Variants of a minibinder against a DUF4265 domain-containing protein

The target is a DUF4265 domain-containing protein from Bacillales.

Target sequence: MDHRIWLNGMEVFFVPGTVGLHICFDKRGREIEVLDVTPVAQGKYRIEETPIFNPCIALGDIIRVEEKQGIAYYVETVQKSGYVRYAWLLSKEAAVSREIHEFKQRITEHKGRWEQIFGGLLVIHLSKHSGVDVEAEMALILKRFEI

Starting binder sequence: GLWVFIDVLTGGKLRRFVMELDDKYENDTDEELIDVVIEVLLEKLVKIVLPTKGLTEEEIKEGMENVAEFLKENMTIDPFLDFDLEAYEKYKKQ

This is the structural model for those sequences.
């Protein structure tokens, strides 16, 4: 297992290319998501990993944080990537279906990104200018698995 | 509070989450902690999928059951593996 130590701000010097940043999104310091990021300036990072628990940021966004003893507190999004984020919790049947597999390929063809984790959490990032109505197409697919 | 690291292997990539639980769970067994972590994770995931249009309550329920089953089969919990809790608690008290 790759270990990264987050003590008093020292972690930002450890990882070539990307770092696993402990990003906190609440003022009380209790909700932390560890995301791979690329430093772009002091206190500013590009998000290189799909955020799961905080929909206010998207893959590819550049954010500003305030770092306090190994925790990076989110302040603002400095530059948006242009992705719109969508998320579904898929049934077991839908998660392994040909229809979802083919839709993932369609997302990639339109220069989007997708990630399916926990077996059934599907997160899609796609430009709002893609011409694909992601929610409408997914609704049609998922209707096939209703009983 | 009790800090836990949650490791899940997805698509060949190790995903890590850090979560703080209320102290009431600190004496739980690993099996009991898995159930608590799954419940907390599902609550968070429901909140992030609710804005997506076209989801019914039944679709969300079926998806939650699928994800809960996956997590029970594949999740590893290590409360202290990669996080220095003493250093963090000392920082919080400043």
């Amino acid at each position: 297992m790759d270990h990264r130590i987050w003590l008093n701000g020292m972690e930002v010097f450890f990882v070539p290319g990307t770092v696993g940043l402990h990003i906190c999104f609440d003022k009380r310091g209790r909700e932390i998501e560890v995301l791979d990021v690329t430093p772009v300036a002091q206190g500013k990072y590009r998000i290189e990993e799909t955020p799961i628990f905080n929909p206010c940021i998207a893959l590819g966004d550049i954010i500003r944080v305030e770092e306090k003893q190994g925790i990076a507190y989110y302040v603002e999004t400095v530059q948006k990537s242009g992705y719109v984020r969508y998320a579904w919790l898929l049934s077991k049947e839908a998660a392994v279906s040909r229809e979802i597999h083919e839709f993932k390929q369609r997302i990639t063809e339109h220069k989007g990104r997708w990630e399916q984790i926990f077996g059934g959490l599907l997160v899609i990032h796609l430009s709002k200018h893609s011409g694909v109505d992601v929610e409408a197409e997914m609704a049609l697919i998922l209707k096939r698995f209703e009983i | 509070g009790l800090w836990v690291f949650i490791d899940v292997l997805t698509g060949g990539k190790l995903r890590r989450f850090v979560m703080e639980l209320d102290d009431k769970y600190e004496n739980d067994t690993d099996e009991e902690l898995i159930d608590v972590v799954i419940e907390v994770l599902l609550e968070k995931l429901v909140k992030i999928v609710l804005p997506t249009k076209g989801l019914t309550e039944e679709e969300i329920k079926e998806g939650m059951e699928n994800v809960a089953e996956f997590l029970k089969e594949n999740m590893t919990i290590d409360p202290f593996l990669d996080f220095d809790l003493e250093a963090y608690e000392k920082y919080k008290k400043q």

All structures and binding outcomes here are in silico predictions, not measurements.

(1) The swap F70L, in binder helix 2, is predicted to bind far more weakly than its parent, the starting design. F70 lies against target F118 and G119, whereas the leucine variant cannot be placed reliably on the target. A flat ring may suit the backbone that glycine leaves exposed in this loop.

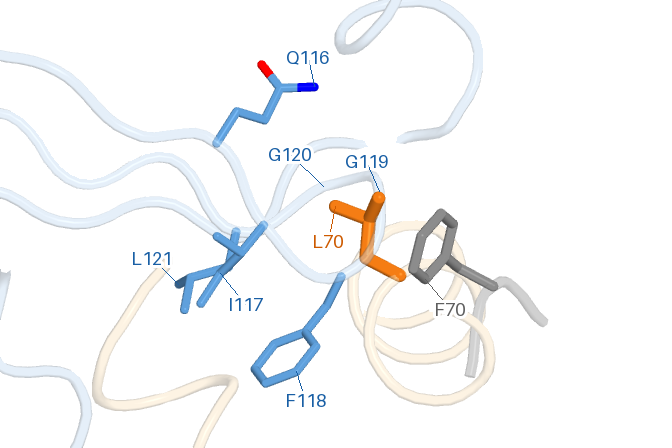
F70L overlaid on the parent's pose near target F118 and G119, with the old side chain gray, the new one orange and target residues blue. In every panel, a dashed line is a polar contact in that particular model; the text counts only contacts that most of the models share.

(2) L71V, also in helix 2, underperforms the parent in silico. Leucine reaches target F118, but the shorter valine makes no lasting contact. The binder shifts: its K13 meets target I52, while V8 leaves target F118 and R15 loses its salt bridge to target E49. Leucine's reach probably helps seat the binder.

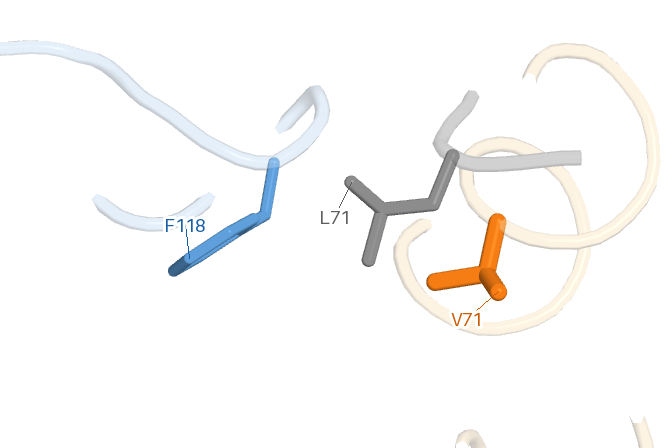
L71V beside target F118.

(3) With the loop swap L55K, the binder is predicted to bind much more weakly. Both side chains rest against target W88, yet the pose moves, separating binder V8, T10 and R15 from target F118, I117 and E49, respectively. The local contact alone does not explain the loss.

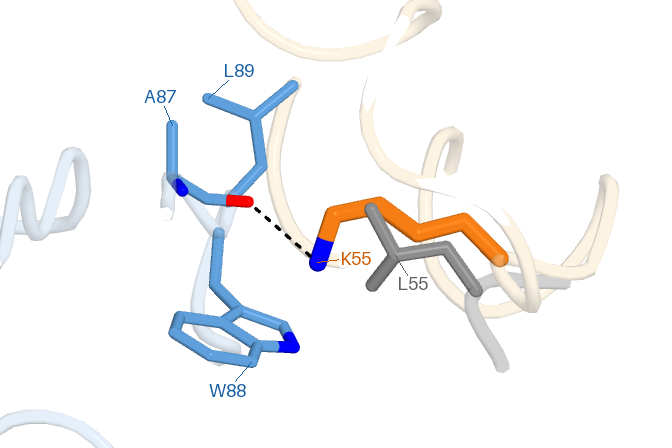
L55K with target A87, W88 and L89.

(4) F70A underperforms by a wide margin in silico. A methyl group replaces the side chain that covers target F118 and G119, and no dependable binding mode emerges. Lost packing surface is the likely cause.

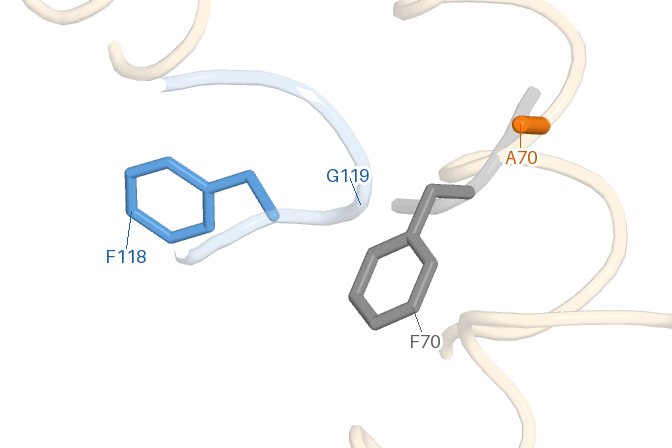
F70A overlaid on the parent's pose, with target F118 and G119.

(5) Predicted binding is far weaker for V67L in helix 2. Valine fits against target F118 and G120, while leucine leaves the binder's placement uncertain. Both are hydrophobic, which suggests that this spot has little room for a longer side chain.

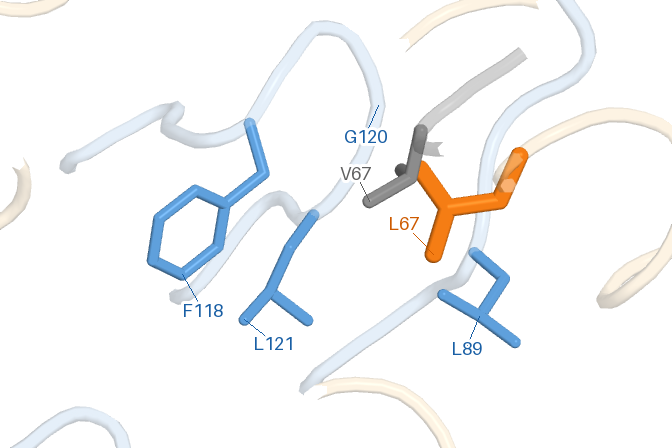
V67L among target L89, F118, G120 and L121.

(6) F70M also strongly underperforms in silico. Methionine is nonpolar and flexible, but yields no trustworthy complex in place of the packing on target F118 and G119. Together with leucine and alanine, it points to a need for phenylalanine's size or aromatic face.

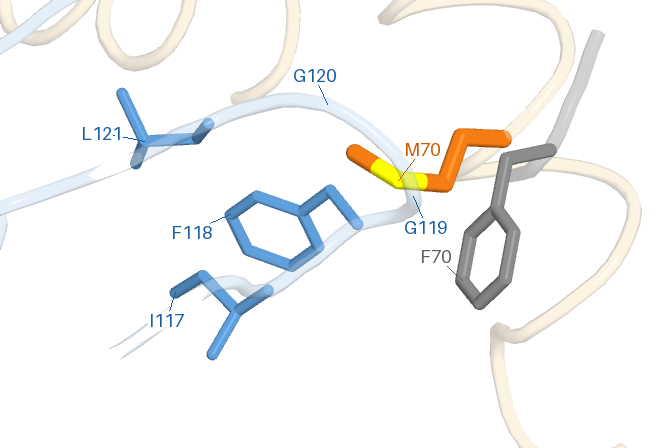
F70M overlaid on the parent's pose, with target I117 through L121.

(7) The strand 2 variant R15N is predicted to bind much more weakly. Arginine forms salt bridges with target E49 and E115, lies against I52 and hydrogen-bonds to the T50 backbone. Asparagine holds none of these, presumably lacking the reach and charge. The binder moves, and its T52 and K53 lose contacts with target E135.

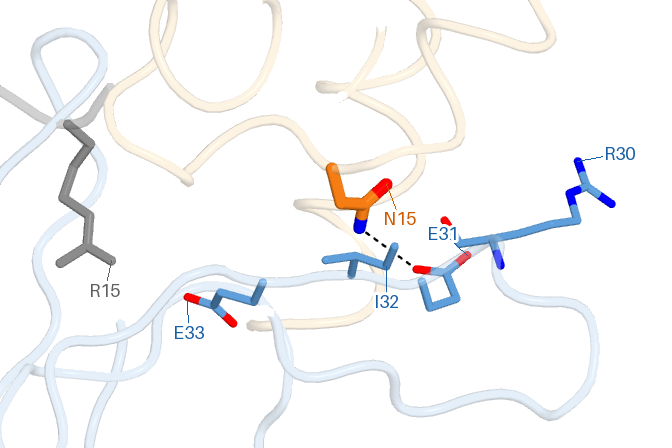
R15N with the parent overlaid on the new pose, near target R30 through E33.

(8) N66G, in helix 2, underperforms the parent heavily in silico. Asparagine hydrogen-bonds to the backbone of target L90 and contacts S91 and K92; with glycine, no reliable pose is found. The swap removes the side chain and may also loosen the helix.

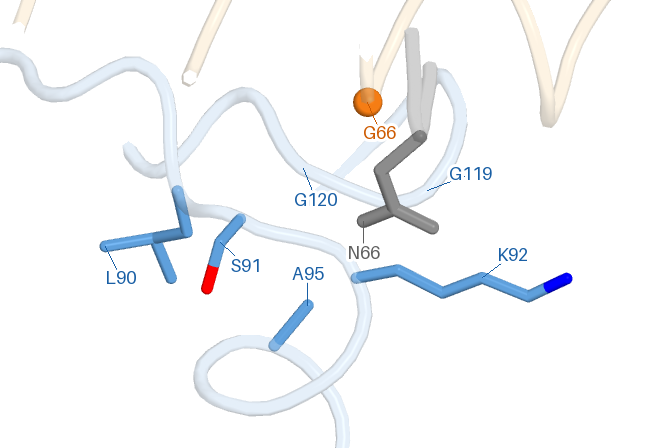
N66G near target L90, S91 and K92.

(9) For G63K, in the same helix, binding is predicted to be far weaker. Glycine only brushes target L89, L90 and S91, and the lysine variant has no convincing placement. The helix probably passes too close to the target here to admit a long side chain. The starting design remains the parent.

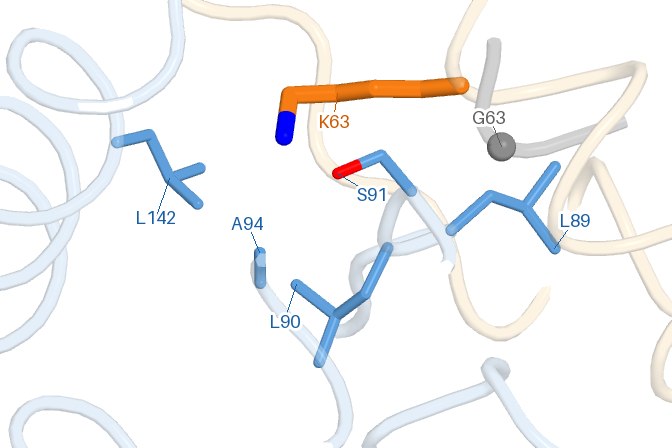
G63K overlaid on the parent's pose, with target L89, L90 and S91.

(10) The loop swap K53S is predicted to bind more tightly and is carried forward. K53 contacts target E135 and hydrogen-bonds to it through its own backbone, while serine only grazes it. Binder T52 also loses target E135, and binder F83 loses target H22. These losses do not account for the gain.

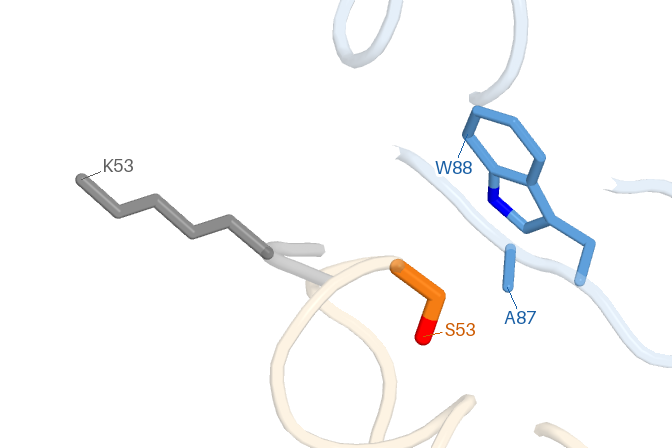
K53S with the parent overlaid on the new pose, near target A87 and W88.

(11) T10D, in strand 1, outperforms the K53S parent in silico and is kept. Threonine rests on target I117, whereas aspartate contacts F118 and hydrogen-bonds to its backbone. A carboxylate is a good acceptor for a backbone amide, so this bond may anchor the target loop. Elsewhere, binder I48 gains target P55, while binder R15 gives up a salt bridge to target E33 and its bond to the T50 backbone.

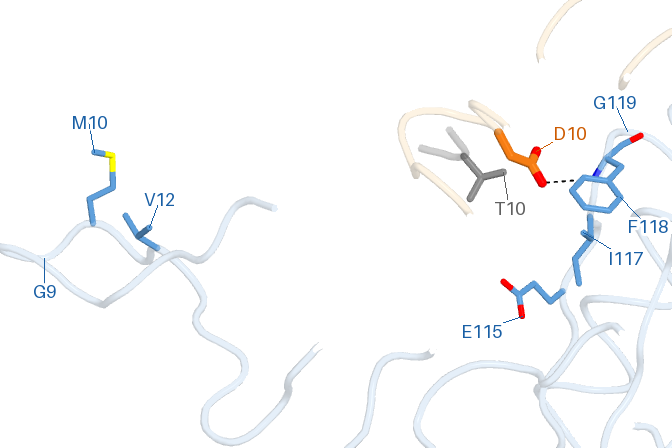
T10D near target I117, F118 and G119.

(12) Adding L55Q gives tighter predicted binding, and this variant becomes the parent. Leucine by now only skims target W88; glutamine packs against it and hydrogen-bonds to the target L89 backbone. Binder S53 gains packing and a backbone hydrogen bond with W88, although binder V67 loses L89. The neutral amide may suit this strand in a way lysine does not, though L55K comes from a different parent.

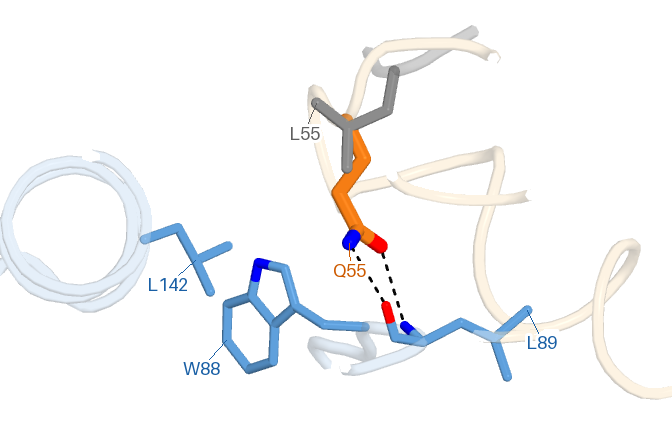
L55Q with target W88, L89 and L142.

(13) E62Q, in helix 2, leaves predicted binding about the same and is not kept. Glutamate lies against target S91 and I147, while glutamine makes only glancing contact with L90 and S91. Binder Y88 picks up target I32. The charge at position 62 appears to matter little.

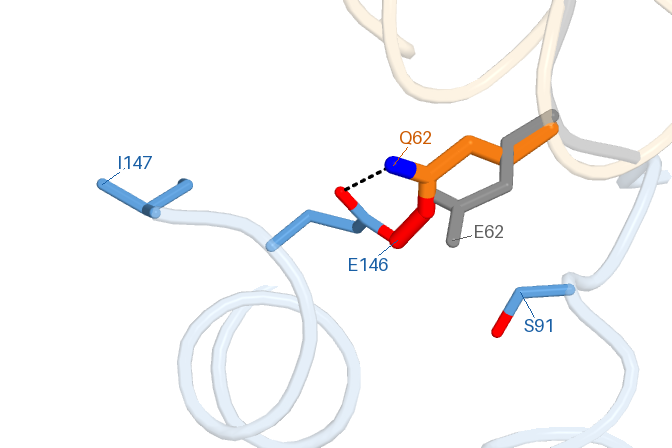
E62Q near target S91, E146 and I147.

(14) In silico, the strand 1 swap V8K underperforms the parent severely. Valine sits on target F118, but lysine contacts I117 in a shifted pose. Binder D10 loses its packing and hydrogen bond with F118, and new contacts by binder F17 and L45 do not compensate. A long, charged side chain seems ill suited beside this aromatic ring.

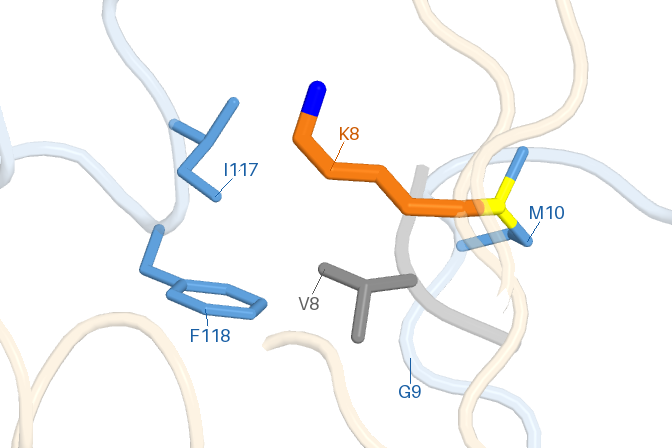
V8K with the parent overlaid on the new pose, near target I117 and F118.

(15) The loop variant T52S roughly matches the parent in silico, so threonine stays. T52 contacts target Y86 and hydrogen-bonds to the A87 backbone, whereas serine scarcely reaches either. These contacts apparently contribute little in this parent.

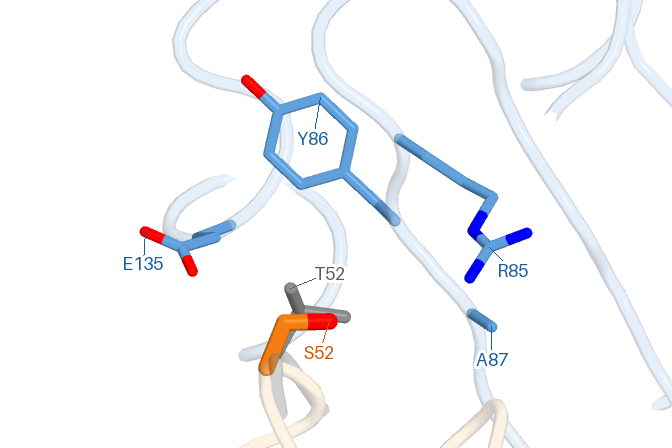
T52S with target R85, Y86, A87 and E135.

(16) I48L, in helix 1, is predicted to bind about as tightly as the parent and is not adopted. Both isomers contact target P55, with leucine trading target I52 for T50. This patch seems to accept either hydrophobic shape.

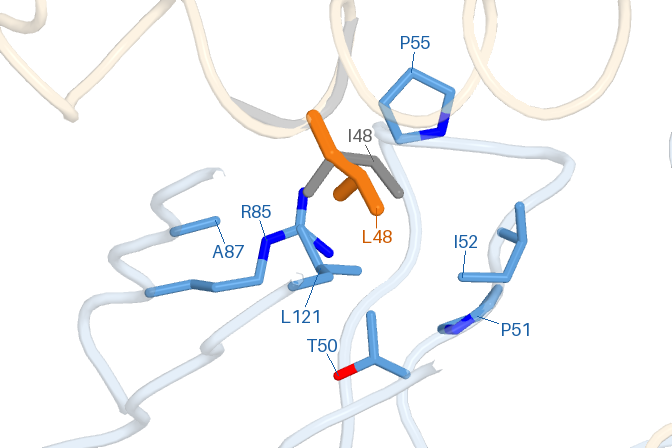
I48L near target T50, I52 and P55.

The best design overall is T10D+K53S+L55Q, which is predicted to bind far more tightly than the start and has a confidently modelled interface.

Final binder sequence: GLWVFIDVLDGGKLRRFVMELDDKYENDTDEELIDVVIEVLLEKLVKIVLPTSGQTEEEIKEGMENVAEFLKENMTIDPFLDFDLEAYEKYKKQ

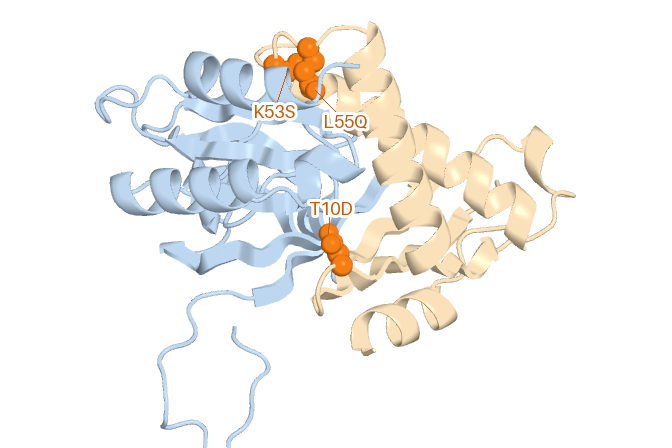
The final complex, with the target pale blue, the binder pale orange and the side chains of T10D+K53S+L55Q as orange spheres.

The predictions favor a binder that encloses target F118 and the adjoining glycines with closely fitted nonpolar side chains: valine at binder positions 8 and 67, phenylalanine at 70 and leucine at 71. Around that core, they favor polar groups that bond to the target backbone, with binder D10 reaching F118, Q55 reaching L89 and N66 reaching L90. They also prefer a long, positive arginine at 15, facing target E49, and serine over lysine at 53.

Binder positions 48, 52 and 62 tolerate the conservative swaps tried. The changes to avoid, on these predictions, are lysine at 8, 55 or 63, extra bulk at 67, loss of the ring at 70, and shorter side chains at 15, 66 or 71.